# A nanobody against a DUF86 domain-containing protein

The surface covered by this nanobody was largely helical. It combined the hydrophobic side chains of methionine, leucine and isoleucine with a histidine, an arginine and aspartates, and was bordered by a proline-containing loop. It belonged to a DUF86 domain-containing protein.

Target sequence: MERNDRIYVLHAVDAAEKALEISGRIQRKDLDSDEIYGLALIRLLEIIGEAANLVSADFQEKYPAIPWKHMISMRNRLIHGYFDINYDIVWDTVKNDLPPLIKSLKQALK

Starting nanobody: QVQLVESGGGLVQVGGSLRLSCVVSGSNFALSTVGWYRQAPGKRREMVADIKADGSTNYAGSVKGRFTISRDNAKKTSYLQMNNVKPEDTGVYYCRLFLFGDYWGQGTQVTVSS

Computed backbone of the complex, before any changes:
């Protein structure tokens, strides 16, 4: 159902924008020293992955330039990666992957 | 799933040139950051160059001005042009794709000989 798909895409955009906002207030090294920033970014990435997982296959096929499988796979790693979290991956995802993702997701909403 | 296949490695004389290729499948290549890393025997793997989705590049100081990274999104391929190679460039060169995590190729050997 395309209407439900739009809701999940909006959730992913909202979570991605929040993650970028948080990351803009800190440096990479702050993730090593302040557990709250790390937990916040991890949770927002989990929300993005969960939203992508709930988007229908039909919608995903319509927008193949959006990296649905990668978004979903990151969510699964974050669920399992509770003890040895790689904050380099978290930081690189937020800083490098989220800006173009937001652009692509917003385009899909038009 | 995601596969990275490096090619173009081999033996090259000091001062020579070599072009490495990395073909990526099973990924949304255009949104990824693609990089080249290398590892010499007894040393840690180090970043050589990367290129972001927007085309911006970053180079290790030791290769700046000699190596050029590029990407062809239509072919899902990254290239590393290695010019004026030096003995310290010897090592296994790995392609890395980053898109919500990292993925690595098997590596291709580059050996610089005098």
């Amino acid at each position: 159902m395309e209407r439900n798909d739009r809701i999940y895409v909006l959730h992913a955009v909202d979570a991605a924008e929040k993650a970028l906002e948080i990351s803009g207030r800190i440096q990479r090294k702050d993730l090593d020293s302040d557990e709250i920033y790390g937990l916040a970014l991890i949770r927002l990435l989990e929300i993005i992955g969960e939203a992508a997982n709930l988007v229908s296959a039909d919608f995903q096929e319509k927008y193949p330039a959006i990296p649905w499988k990668h978004m979903i796979s990151m969510r699964n790693r974050l669920i399992h990666g509770y003890f040895d979290i790689n904050y380099d991956i978290v930081w690189d995802t937020v800083k490098n992957d989220l800006p173009p993702l937001i652009k692509s997701l917003k385009q899909a909403l038009k | 799933q995601v596969q990275l296949v490096e090619s173009g490695g081999g033996l090259v004389q000091v001062g020579g040139s070599l072009r490495l290729s990395c073909v990526v499948s099973g990924s949304n290549f255009a949104l990824s950051t693609v990089g080249w890393y290398r590892q010499a025997p007894g040393k840690r793997r180090e970043m050589v160059a990367d290129i972001k989705a927007d085309g911006s590049t970053n180079y290790a100081g030791s290769v700046k001005g000699r190596f050029t990274i590029s990407r062809d999104n239509a072919k899902k391929t990254s290239y590393l042009q290695m010019n004026n190679v030096k003995p310290e460039d010897t090592g296994v060169y790995y392609c890395r794709l980053f898109l919500f995590g990292d993925y690595w190729g098997q590596g291709t050997q580059v050996t610089v000989s005098s």

Every structure, gain and loss described here was a computational estimate, not a measurement. Residues are numbered sequentially along each chain, without an antibody numbering scheme.

The nanobody's CDR1 lay against the target's P64–P67 loop, while its CDR3 spanned the target from H70 to I89 and D97. Each candidate was made from the best design so far, the incumbent, and compared with it. All mutations were in the nanobody.

## S27→Q + N28→L

In CDR1, S27 grazed the target's H70, while N28 hydrogen-bonded to the backbone of the target's P64 and A65 and rested on P67. The pair was predicted to worsen binding greatly, and no reliable pose emerged. Leucine cannot make side-chain hydrogen bonds, which may have mattered, but neither mutation could be blamed individually.

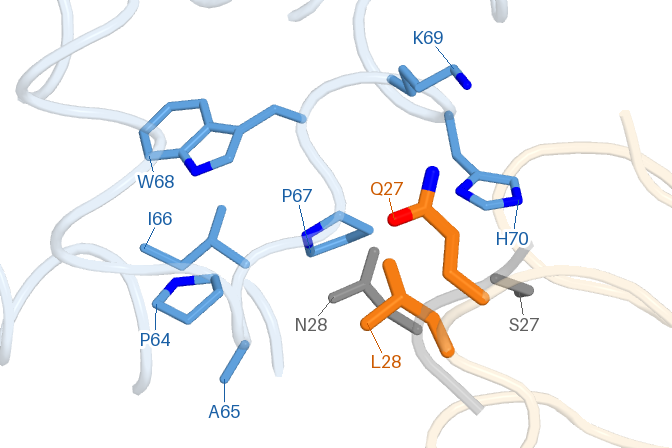
S27→Q + N28→L beside the target's P64–H70, with old side chains gray, new ones orange and target residues blue. In every panel, a dashed line is a polar contact in that particular model; the description keeps to bonds found in a majority of the models.

## T33→S + K52→H + F98→L

T33 in CDR1 and K52 in CDR2 both brushed the target's N96. F98 in CDR3 lay across the target's I89, D92, T93 and D97. This variant showed much poorer predicted binding, and its placement was uncertain. Shrinking F98 seemed the likeliest cause, since the other positions made so little contact.

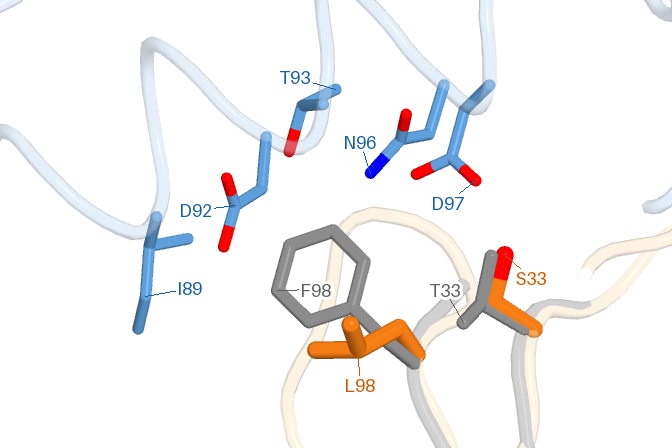
T33→S and F98→L near the target's I89, D92, T93, N96 and D97.

## L99→A + F100→L

L99 touched the target's P67 and H70. F100 sat among the target's P67, H70, M71, M74, T93, D97, L98 and L101, with its backbone bonded to R77 and D97. Scoring placed the candidate's predicted binding far below the incumbent's, without a dependable pose. Trimming both side chains probably left this largely hydrophobic patch underfilled.

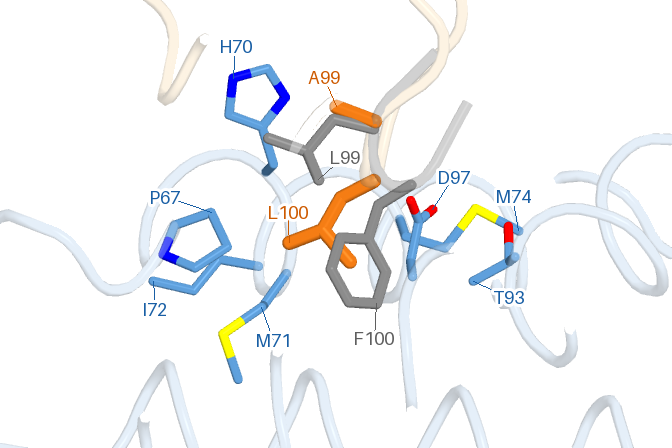
L99→A + F100→L with the target's P67, H70, M71 and M74.

## N28→S + K52→R + L99→Y

These mutations replaced the asparagine bonded to the target's loop, the lysine near its N96 and the leucine on its P67 and H70. The computed verdict was a loss. The complex could not be modelled with confidence, so a serine too short to reach the loop and a tyrosine too bulky for its site both remained possible explanations.

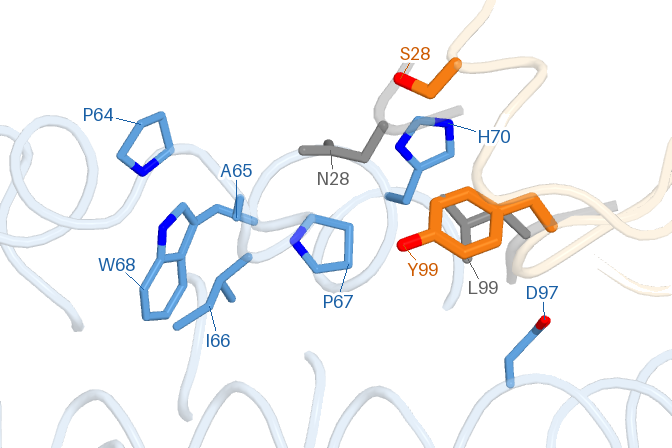
N28→S and L99→Y near the target's P64, A65, P67 and H70.

## F98→N

The ring of F98 covered the target's I89 and neighbouring polar residues. Asparagine in its place appeared, in the prediction, to impair binding severely. No trustworthy pose resulted. A small amide presumably could not replace the ring's broad contact, even beside polar partners.

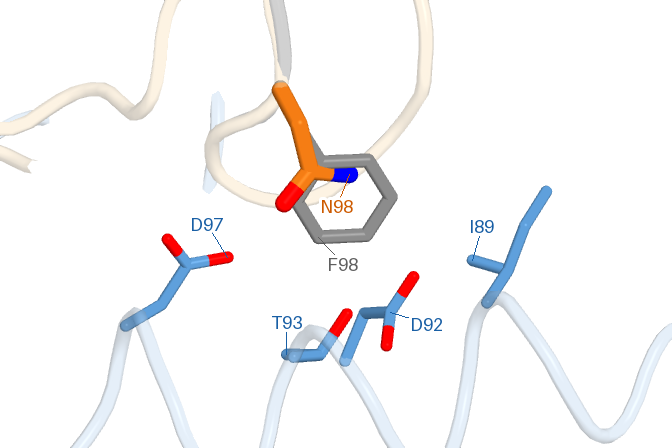
F98→N with the target's I89, D92, T93 and D97.

## L99→Y + F100→L

L99 lay on the target's P67 and H70, and F100 reached on to its M71 and M74. Moving the aromatic ring one position earlier was predicted to weaken binding sharply, and left the pose unresolved. The two sites were probably not interchangeable, although each mutation had so far been seen only in combination.

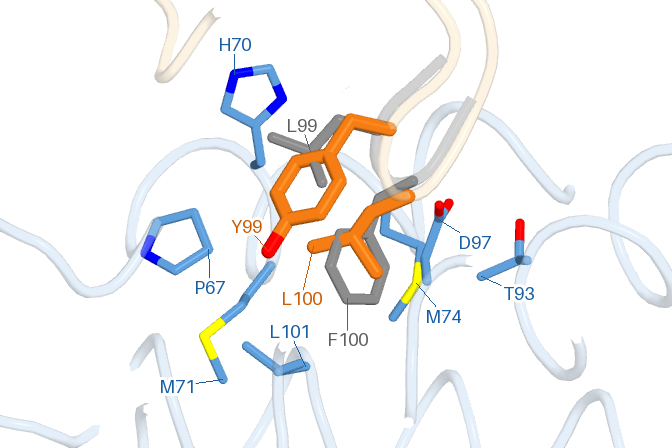
L99→Y + F100→L with the target's P67, H70, M71, M74 and L101.

## T33→L + F98→V

T33 only skimmed the target's N96, whereas F98 made broad contact from I89 to D97. The variant showed far poorer computed binding, with no convincing placement. Short, β-branched valine may have fallen short of the surface, though crowding by L33 could not be excluded.

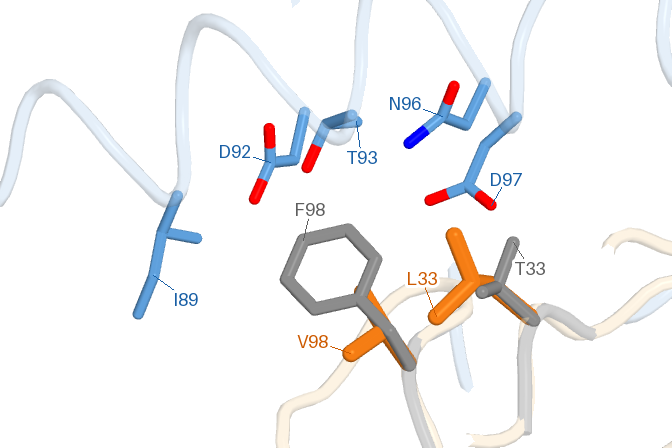
T33→L + F98→V near the target's I89, T93, N96 and D97.

## S27→W

S27 made only glancing contact with the target's H70. Scoring put the tryptophan variant far below the incumbent in predicted binding. No credible pose was available to explain this, but the rigid indole may have been too large for the space beside the target's loop.

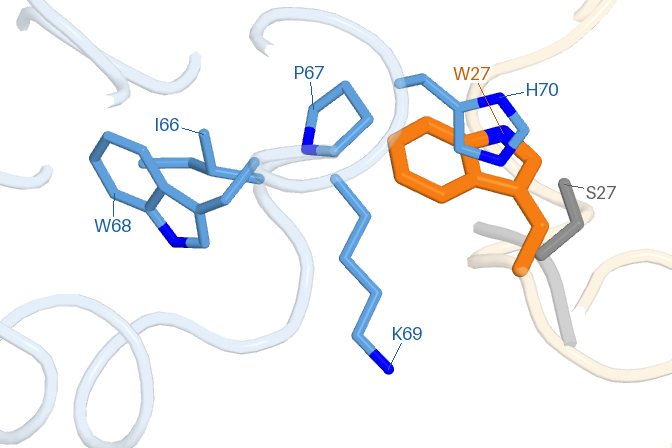
S27→W beside the target's P67, W68, K69 and H70.

## N28→T + F100→M

N28 bonded to the target's loop backbone, and F100 filled the patch around its M71, M74 and L101. The computed verdict was a gain, and the candidate became the incumbent.

T28 kept the contact with the target's P67 but lost the hydrogen bonds. M100 touched the target's H70, M71, M74, T93, D97 and L101 and kept the backbone bond to D97, giving up P67, L98 and R77. Flexible methionine may have fitted more comfortably than a rigid ring, but the credit could not be divided between the mutations.

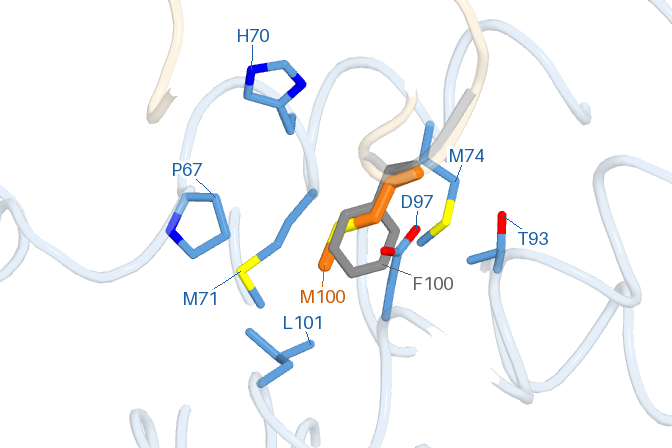
F100→M among the target's H70, M71, M74, T93, D97 and L101.

## F98→L

In the new incumbent, F98 still covered the target's I89, D92, T93 and D97. Leucine here, with no accompanying mutation, appeared to damage predicted binding badly, and the pose became uncertain. In these surroundings, the smaller side chain probably left too much surface uncovered.

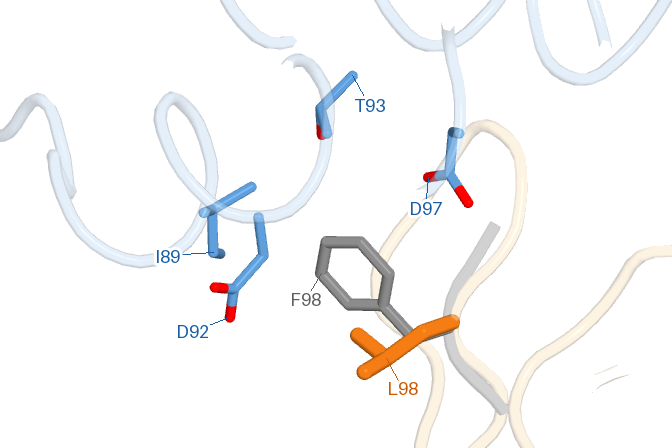
F98→L with the target's I89, D92, T93 and D97.

## T28→N + F98→L + D102→A

T28 rested on the target's P67, F98 lay between its I89 and D97, and the backbone of D102 bonded to its R77. Together the mutations were predicted to improve binding, and all were carried forward.

The restored N28 lightly touched the target's P64 and H70. L98 met the target's D92 and N96, while A102 lay against I89 and bonded to the backbone of R77. The nanobody's R96 gained a salt bridge to the target's D92, and its G101 a backbone bond to T93. L99 lost its bond to the target's H70, and M100 its contact with T93.

Leucine had just fared badly alone, so context mattered. Plausibly, alanine took over the contact with I89 and removed a negative charge near an acidic surface, while leucine made room for the salt bridge.

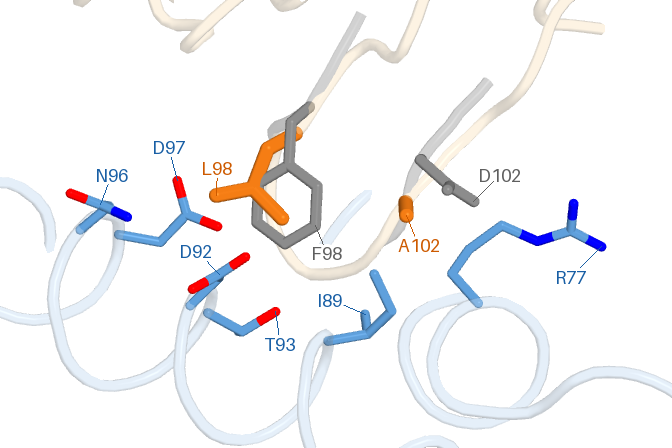
F98→L and D102→A with the target's R77, I89, D92 and N96.

## S27→Q

By now S27 formed a hydrogen bond to the target's H70. The glutamine variant showed better predicted binding and became the incumbent.

Q27 bonded to H70 through its backbone. N28 regained its bond to the target's P64 backbone and its contact with P67, although A102 lost its bond to R77. The benefit may therefore have come from reseating CDR1. The earlier loss with this same mutation could have reflected the accompanying L28 or the different CDR3.

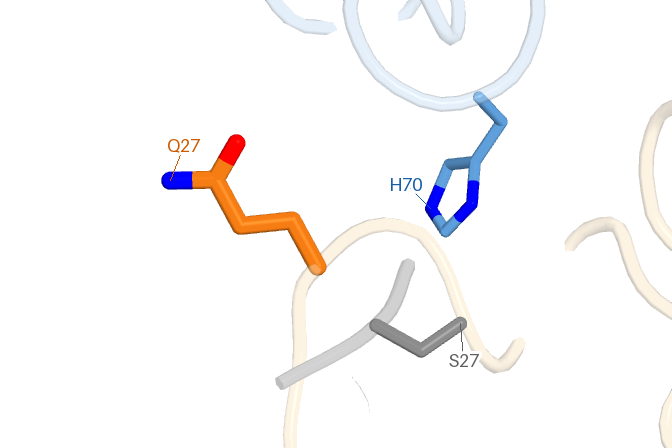
S27→Q beside the target's H70.

## L98→F

L98 touched the target's D92 and N96. Scoring of the restored phenylalanine placed predicted binding far below the incumbent's. The ring recovered its old contacts with the target's I89, T93 and D97, but the salt bridge from the nanobody's R96 to D92 disappeared. With A102 already covering I89, that bridge was apparently worth more than the ring's extra surface.

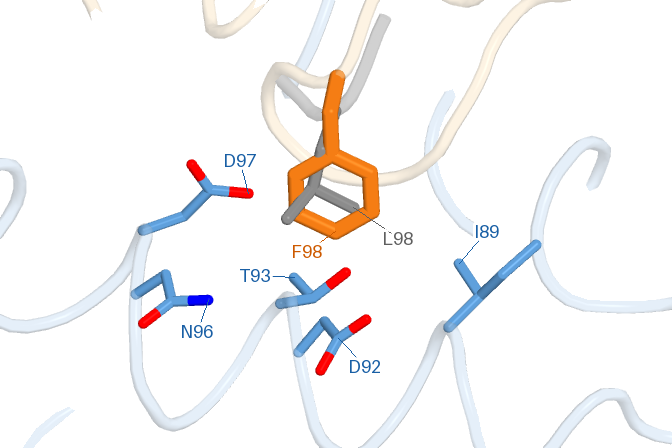
L98→F with the target's I89, D92, T93, N96 and D97.

## G101→D

The nanobody's G101 bonded through its backbone to the target's T93. For aspartate, the computed verdict was a heavy loss, with no reliable pose. Glycine may have allowed a tight fit or an unusual backbone conformation, and a new negative charge could have been repelled by the target's aspartates.

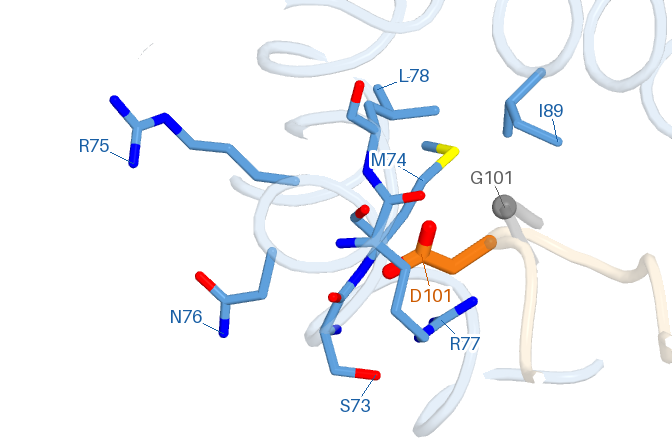
G101→D near the target's M74, R77, L78 and I89.

## M100→L

M100 lay among the target's H70, M71, M74, D97 and L101. Leucine appeared to impair modelled binding. It kept most of these contacts and added P67, and A102 regained its bond to the target's R77. However, L100 no longer reached the target's L101, N28 lost its bond to P64, and L99 left P67. A shorter, branched side chain probably sat less deeply, consistent with the earlier losses involving L100.

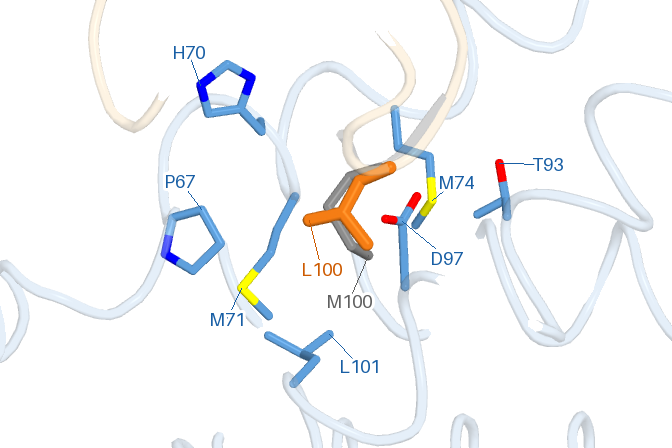
M100→L among the target's P67, H70, M71, M74 and L101.

## L99→F + A102→P

L99 touched the target's P67 and H70 and made a backbone bond to R77, while A102 rested on its I89. The pair was predicted to worsen binding considerably.

F99 kept the side-chain contacts but lost the bond. P102 met the target's R77, L78 and I89, the nanobody's Y37 reached I89, and its G101 bonded to R77. Yet Q27 lost its bond to the target's H70, and N28 lost hold of P64 and P67. The added contacts seemingly came at the expense of CDR1.

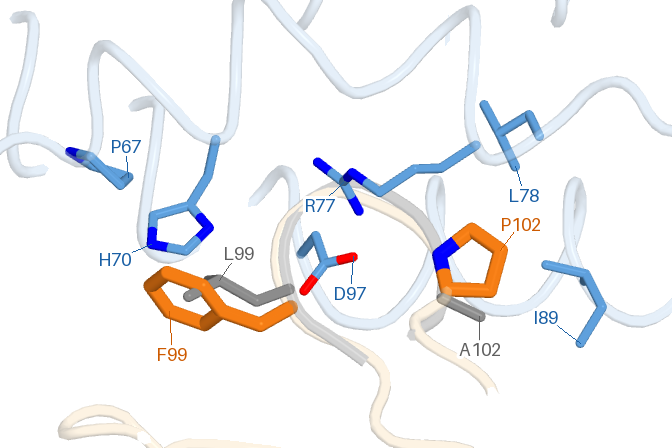
L99→F + A102→P with the target's P67, H70, R77, L78 and I89.

## Q27→N + K52→S + L98→I

Q27 bonded to the target's H70, K52 now bonded to its N96, and L98 touched its D92 and N96. The variant showed much poorer predicted binding and could not be placed with confidence. Serine was probably too short to reach N96, and isoleucine's branching may have disturbed CDR3, but the effects could not be separated.

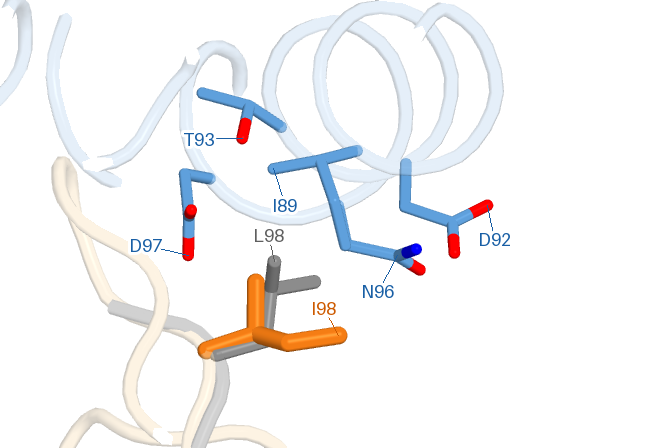
L98→I near the target's D92, T93, N96 and D97.

## What the predictions favored

The best design carried S27→Q + F98→L + F100→M + D102→A. Its interface was modelled confidently, and its predicted binding was far better than that of the starting nanobody.

Final sequence: QVQLVESGGGLVQVGGSLRLSCVVSGQNFALSTVGWYRQAPGKRREMVADIKADGSTNYAGSVKGRFTISRDNAKKTSYLQMNNVKPEDTGVYYCRLLLMGAYWGQGTQVTVSS

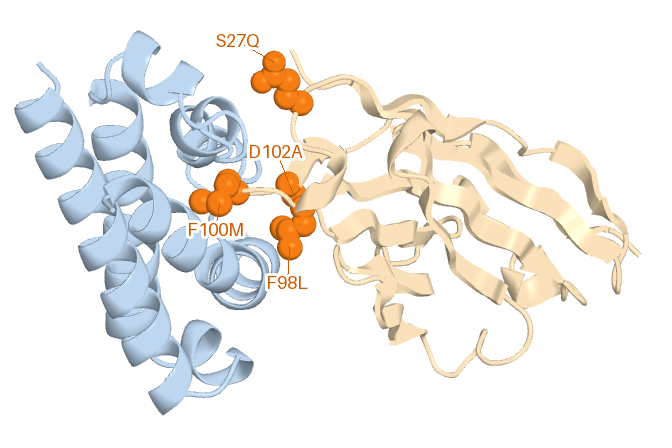
The final complex, with the target pale blue, the nanobody pale orange and side chains that differ from the start as orange spheres.

CDR3 carried most of the modelled interface. The predictions favored a long, flexible hydrophobic side chain at nanobody position 100, lying among the target's M71, M74 and L101. They favored leucine at 99 against the target's P67 and H70, and glycine at 101. Leucine at 98 was preferred only in the setting that included alanine at 102, covering the target's I89, and a salt bridge from the nanobody's R96 to the target's D92. Before that, phenylalanine did better.

Polar residues held the edges. The nanobody's Q27 and N28 bonded to the target's H70 and P64, its K52 to N96, and its Y103 to H70 and R77, although Y103 was never varied.

The predictions argued against tryptophan at nanobody position 27, leucine at 100, aspartate at 101 and, less directly, aromatics at 99. They also disfavored extra CDR3 contact that came with the loss of the salt bridge or of CDR1's hold on the target's loop.